The target is a YdhG-like domain-containing protein.

Target sequence: MDSANKTRPTDGDVAAFLAAVPDERRRADGQFLAGLMSEVTGEPPVMWGPSIVGFGSRHYRYASGREGDVAAVSFSPRKAQTVLYLTGVPEDYADLLARLGPHTMGKGCLYLKRVDQADPTALREIIERSHQAAQTG

Starting minibinder sequence: SEEEAADAFIDYAYFAQRALARGDHDNAREVLVEAKRHLGHRRRYAGRLADVDEERVARLSDAEVEELVERVFQ

Computed backbone of the complex, before any changes:
Amino acid sequence: MDSANKTRPTDGDVAAFLAAVPDERRRADGQFLAGLMSEVTGEPPVMWGPSIVGFGSRHYRYASGREGDVAAVSFSPRKAQTVLYLTGVPEDYADLLARLGPHTMGKGCLYLKRVDQADPTALREIIERSHQAAQTG
Amino acid sequence: SEEEAADAFIDYAYFAQRALARGDHDNAREVLVEAKRHLGHRRRYAGRLADVDEERVARLSDAEVEELVERVFQ
Repeated sequence: MDSANKTRPTDGDVAAFLAAVPDERRRADGQFLAGLMSEVTGEPPVMWGPSIVGFGSRHYRYASGREGDVAAVSFSPRKAQTVLYLTGVPEDYADLLARLGPHTMGKGCLYLKRVDQADPTALREIIERSHQAAQTG
Repeated sequence: SEEEAADAFIDYAYFAQRALARGDHDNAREVLVEAKRHLGHRRRYAGRLADVDEERVARLSDAEVEELVERVFQ
């Protein structure tokens, strides 16, 4: 049973959503990430709400017994940058972030102005680590 | 802008839910307070964030924090 406490997957067409992103760089970065995340996770892209493209799901249960699902790995093309939503905390990625190139890291969000300027090996490893963490957490 | 506010609200929801999933209710309290400070003046979010007050949130039990996060962010 879905809880009221999650962004739910929708029937939205991911390819159409990404193609409609107005900024050419943001669009190209989003299309690249959709392919990469699908390859790493083995999951098809799915819309989670109006602007998040997710891959797989992670179930969680609160101390109160409430339950929910979130995408196991996901991203959102934003106006100014691309946001990757990672499982865990920034310290879990410190080694990879040091090799990644330009970025900003927040509370579980990785912000990239240009995905095509990120170190591709570090980027792939970040996605792999986040996906693995979602499966065990 | 409204787009930026909507993006921030989604991020706060994600941060709070992930904090609760790992049992870090103090971090979830902090996220609620930050969301209130950032978005609480905006008409779209003022109702959702009306019960979020730093002093009140600090006094909530962990179960009450979970309920508040769910009510605010759905």

All structures and effects described here are computed by a predictive model, not measured.

With Q74Y in place, the binder is predicted to engage the target about as well as the starting design, which is the initial baseline. Gln74, at the binder's C-terminus, only grazes target Ala4 and Asn5, whereas the tyrosine rests against Asn5. Contacts elsewhere are both gained and lost, and the change is not kept.

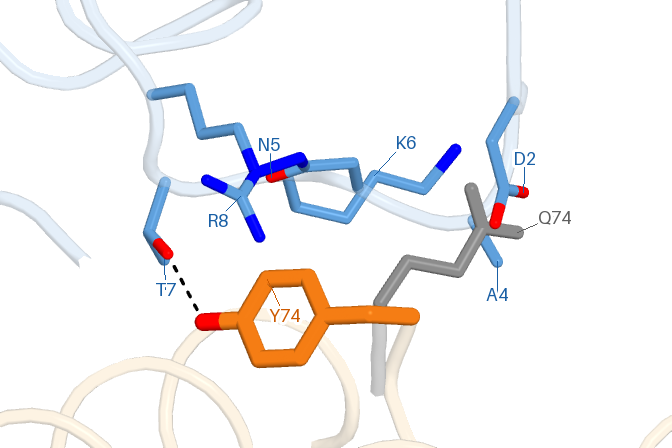
Q74Y near target Ala4 and Asn5, with the old side chain in gray, the new one in orange and target residues in blue. Only one of the repeated predictions is pictured each time, with dashes for its possible hydrogen bonds; the text goes by what most predictions agree on, which may be fewer bonds.

For R18K, the predicted outcome is essentially unchanged affinity. Arg18, in binder helix 1, hydrogen-bonds to target Thr87 and the Ala71 backbone but lies near the like charge of target Arg58. Lysine keeps the backbone bond and the positive charge, trading the Thr87 bond for contact with target Val70. The baseline stays.

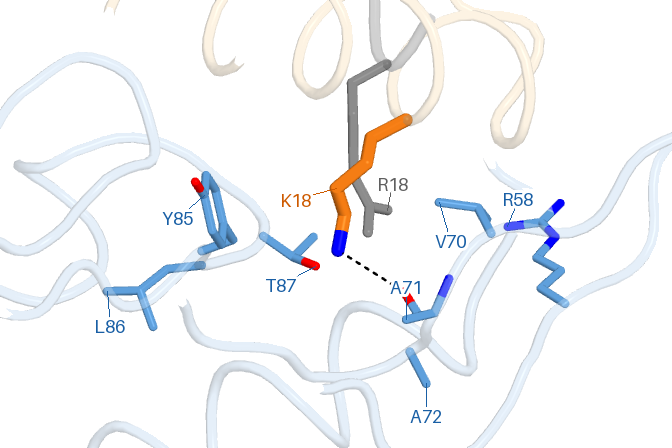
R18K with target Arg58, Val70, Ala71 and Thr87.

The R18Q mutant roughly keeps the baseline's predicted affinity. Glutamine loses the arginine's hydrogen bonds and only brushes target Ala71, Leu86 and Thr87, but it also removes the charge beside target Arg58. These effects may cancel, and Arg18 is retained.

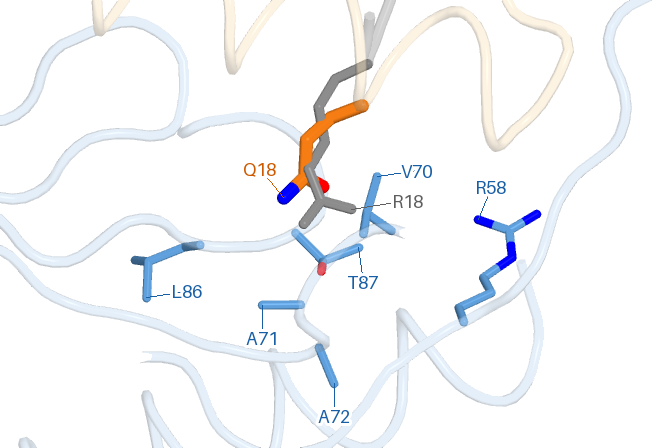
R18Q with target Arg58, Ala71, Leu86 and Thr87.

With R22K, modelled binding is on a par with the baseline. Neither arginine nor lysine at this helix 1 position holds a stable contact with the target, and the change is dropped.

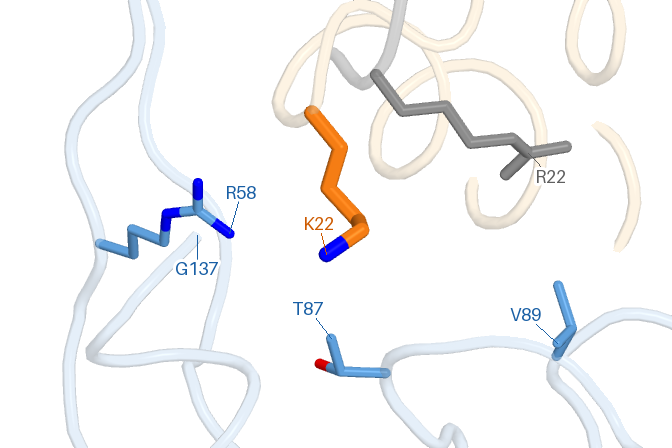
R22K with target Arg58, Thr87 and Val89.

For E34D, the prediction is little change in affinity. Glu34, in binder helix 2, has no consistent partner on the target, while the shorter aspartate forms a salt bridge with target Lys107. An exposed ion pair competes with water, which may be why it adds so little. Glu34 stays.

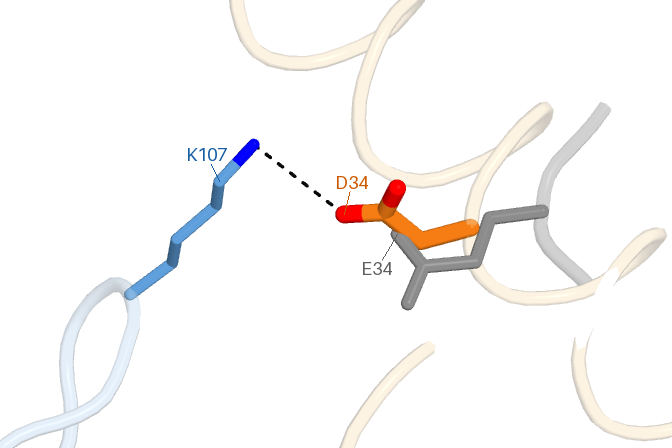
E34D with target Lys107.

The Q74S mutant holds about the same computed affinity. Serine skims target Asp2 and Ala4 much as glutamine skims Ala4 and Asn5. Since small and large replacements fare alike, the binder's last residue seems to matter little, and the baseline stands.

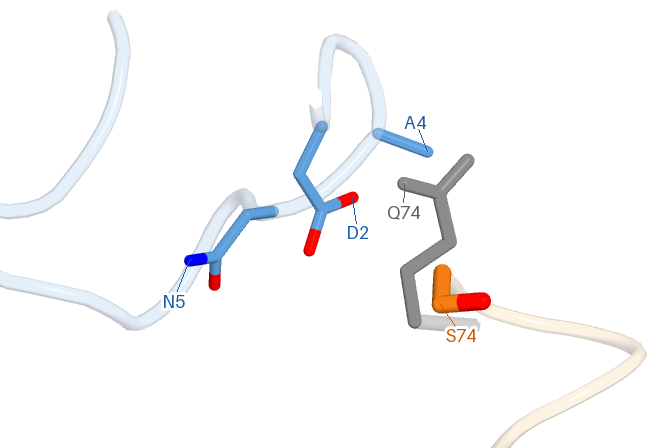
Q74S with target Asp2, Ala4 and Asn5.

With D11M and V31Y together, the target is predicted to be engaged worse than by the baseline. Asp11, in binder helix 1, forms a salt bridge with target Arg78 and a hydrogen bond with Tyr85, while Val31 in helix 2 makes no lasting contact. The mutant cannot be placed reliably on the target, so its contacts are unknown. Losing the carboxylate is a plausible cause, but the bulky tyrosine may contribute, and neither change is kept.

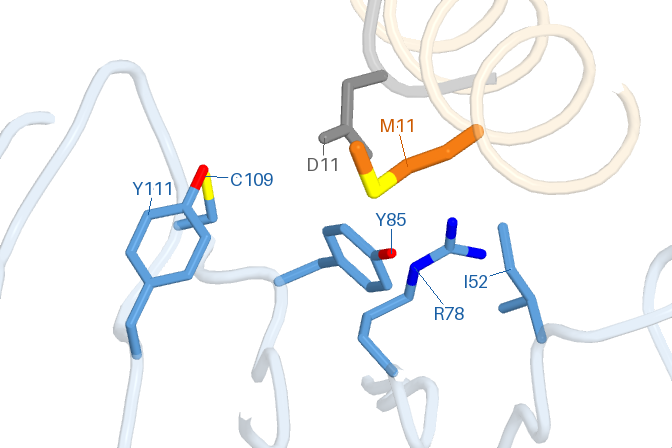
D11M with target Arg78, Tyr85 and Tyr111.

For A21I, the predicted outcome is a gain of affinity. Ala21, in binder helix 1, lies against target Tyr60, and isoleucine keeps that partner while offering more nonpolar surface, probably making a snugger fit with the ring. Binder Asp11 also picks up a hydrogen bond to target Tyr111. This mutant becomes the baseline.

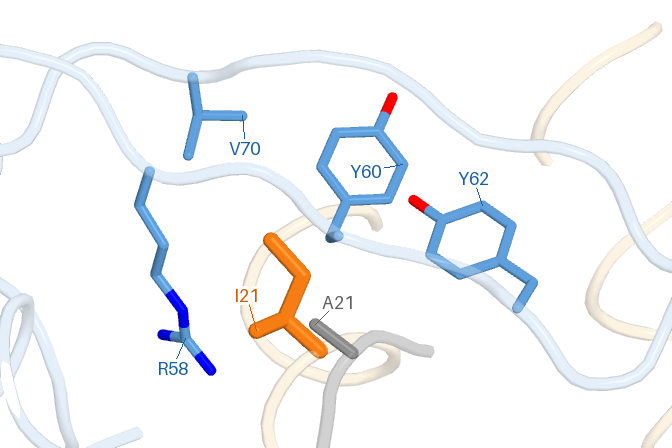
A21I with target Tyr60, Tyr62 and Val70.

The mutant carrying D11N and R22K suffers a large loss of predicted affinity. In the baseline, binder Asp11 bonds to target Arg78, Tyr85 and Tyr111, and binder Arg22 now touches target Val89. The mutant has no trustworthy bound structure to compare. R22K alone is neutral on the earlier baseline, so suspicion falls mainly on asparagine, which has aspartate's shape but lacks the charge to pair with Arg78. Both changes are discarded.

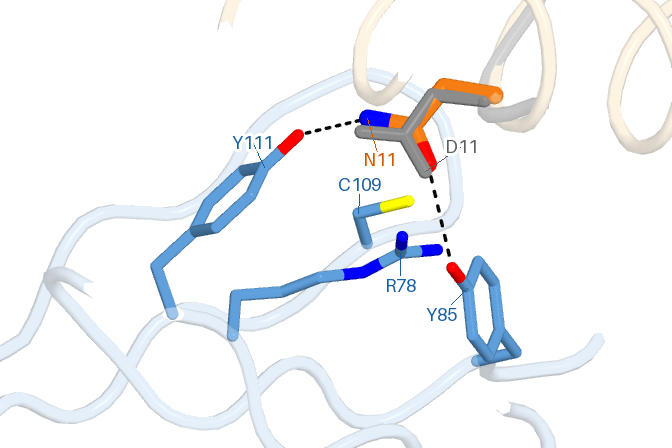
D11N with target Arg78, Tyr85, Cys109 and Tyr111.

With F15M in place, the binder is expected to engage the target better than the baseline does. Both side chains reach from helix 1 to target Lys107 and Cys109. In the mutant, binder Asp11 also nestles against target Cys109 and Tyr111, and binder Ala13 meets target Ala4. A flexible, unbranched side chain may let the helix settle more closely than a rigid ring allows. F15M is carried forward.

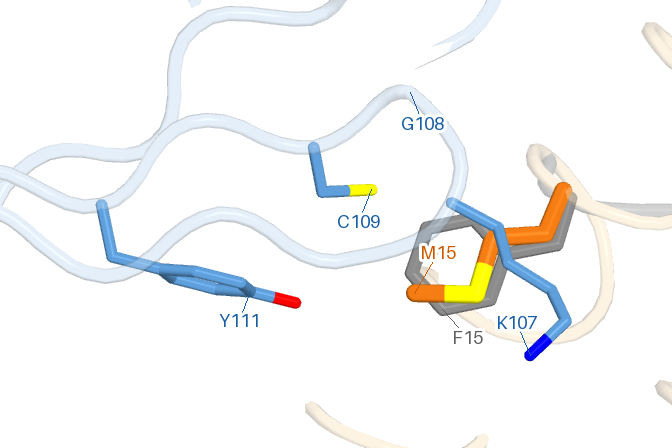
F15M with target Lys107, Gly108 and Cys109.

For I21L, the computed result is a loss of affinity. Both isomers contact target Tyr60 and Val70, so the local partners do not explain it, although a backbone hydrogen bond between binder Phe73 and target Asn5 disappears. Isoleucine's branching close to the backbone may suit this patch better, and Ile21 stays.

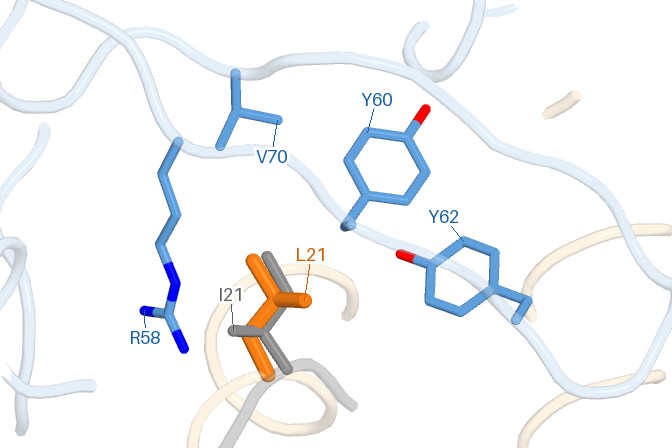
I21L with target Tyr60 and Val70.

The N27T mutant gains predicted affinity. Asparagine and threonine at this helix 2 position both lean on target Lys107, and the only other difference is that binder Ala13 loses its contact with target Ala4. The contacts leave the gain unexplained. N27T joins the baseline.

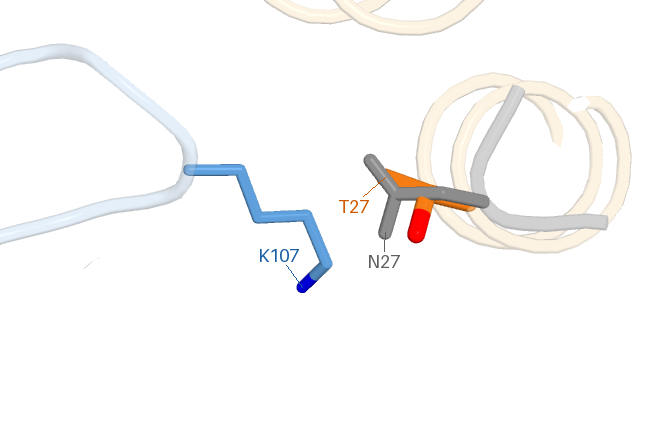
N27T with target Lys107.

With E67W, predicted engagement is about level with the baseline. Neither glutamate nor tryptophan at this position in binder helix 5 settles against the target, so the large ring apparently goes unused. The change is not adopted.

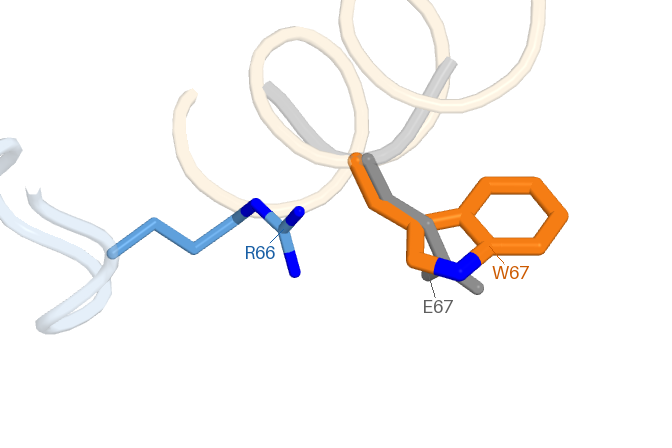
E67W with target Arg66.

For V31I, the expected outcome is no appreciable change in affinity. Binder Val31 sits against target Lys107 in this baseline, and isoleucine does the same without finding another partner for its extra carbon. Valine is retained.

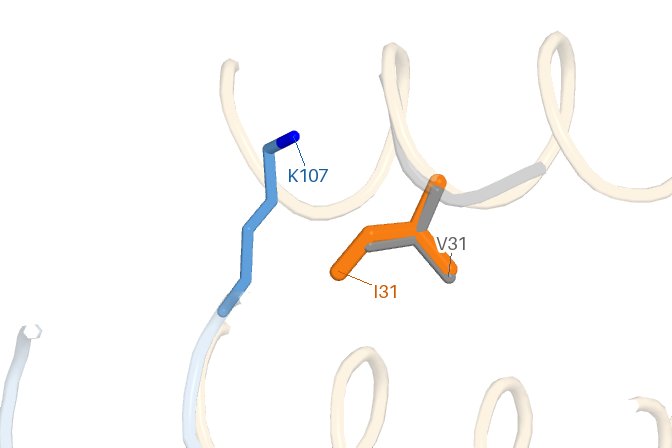
V31I with target Lys107.

The mutant combining I10H and E66R loses modelled affinity. Ile10, in binder helix 1, loosely borders target residues including Ile52, Arg78 and Tyr85, and histidine presses against Tyr85. In helix 5, Glu66 lies along target Tyr62 and hydrogen-bonds to the side chain and backbone of Ser64, whereas arginine only grazes Tyr62 and Ala63. Binder Glu34 also loses a salt bridge it has by now formed with target Lys107, and binder Glu70 loses packing against target Arg66. Either change could be responsible, and the baseline stays.

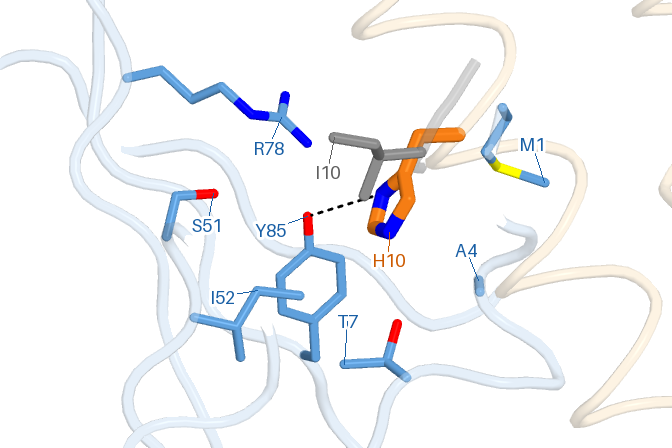
I10H with target Ile52, Arg78 and Tyr85.

With V69Q in place, the target is predicted to be held about as well as by the baseline. Val69, in binder helix 5, has no persistent target contact, while glutamine hydrogen-bonds to target Asn5. Loss of the salt bridge from binder Glu34 to target Lys107 may offset that bond. The change is left out.

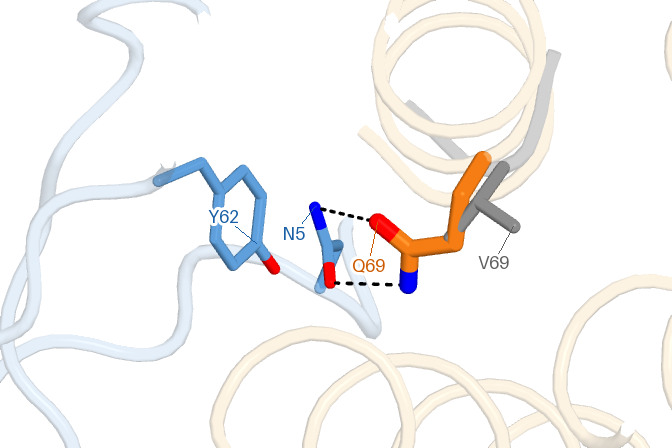
V69Q with target Asn5 and Tyr62.

For M15Q together with E66R, the predicted outcome is higher affinity. Binder Gln15 keeps methionine's contacts with target Lys107 and Cys109, adds Gly108, and hydrogen-bonds to the backbone of Lys107 and Gly108. Binder Arg66 rests on target Tyr62 but gives up the bonds to Ser64. Elsewhere, binder Arg22 meets target Thr87, and binder Glu34 loses its salt bridge. Since E66R also appears in a weaker mutant, an amide satisfying the target loop's backbone is the likelier source of the gain, though neither change is tested alone. Both enter the baseline.

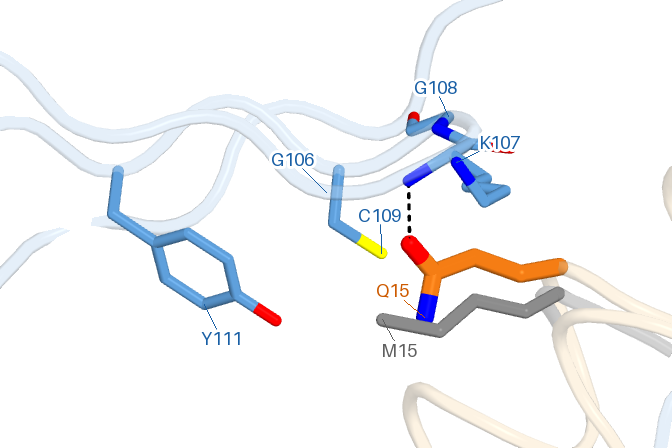
M15Q with target Lys107, Gly108 and Cys109.

The mutant with D11L and R66F drops sharply in predicted affinity. Leucine cannot reproduce binder Asp11's bonds to target Arg78, Tyr85 and Tyr111, while phenylalanine replaces the binder arginine lying on target Tyr62. The modelled complex is too uncertain to read new contacts from. Every mutant lacking Asp11 fares worse, which points to the carboxylate, although each carries a second change. Neither change is kept.

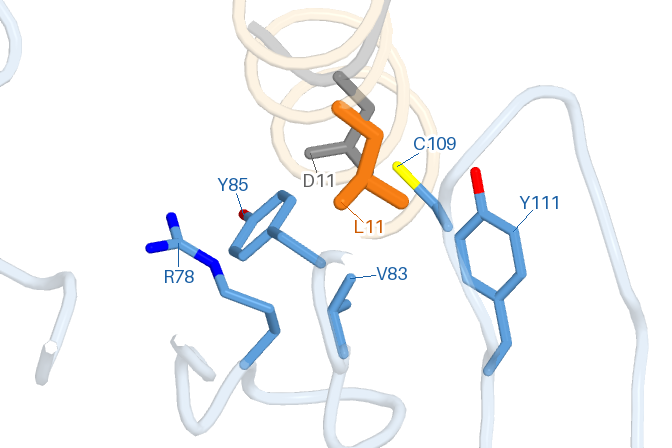
D11L with target Arg78, Val83, Tyr85 and Tyr111.

The best design overall carries F15Q, A21I, N27T and E66R relative to the start. It is predicted to bind far better than the starting design, and its interface is modelled with confidence.

Final sequence: SEEEAADAFIDYAYQAQRALIRGDHDTAREVLVEAKRHLGHRRRYAGRLADVDEERVARLSDAEVRELVERVFQ

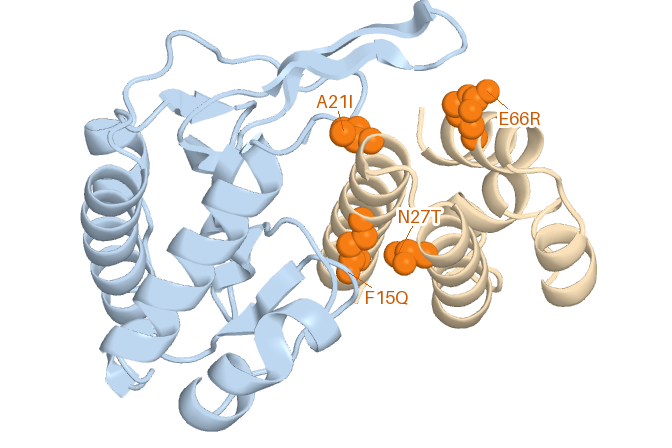
The whole final complex, with the target in pale blue, the binder in pale orange and the side chains that differ from the start as orange spheres.

The predictions favor a binder that grips this target mainly through helix 1. The clearest preference is for aspartate at position 11, pairing with target Arg78 and hydrogen-bonding to Tyr85 and Tyr111. Binder Asp7 also pairs with Arg78, and binder Tyr14 and Leu20 cover target Tyr85 and Tyr62 respectively, though no alternatives are tested at those positions. Position 21 favors isoleucine over alanine or leucine against target Tyr60 and Val70. Position 15 favors a flexible side chain over phenylalanine, with glutamine able to bond to the backbone of target Lys107 and Gly108.

Helices 2 and 5 support that core. Threonine is preferred to asparagine at binder position 27, beside target Lys107, and either glutamate or arginine at binder position 66 can lie along target Tyr62. The single changes tried at binder positions 18, 22, 31, 34, 67, 69 and 74 make little predicted difference, even when they add a hydrogen bond or salt bridge. The main thing to avoid, as far as the paired changes show, is an uncharged residue at position 11, even one as close in shape as asparagine.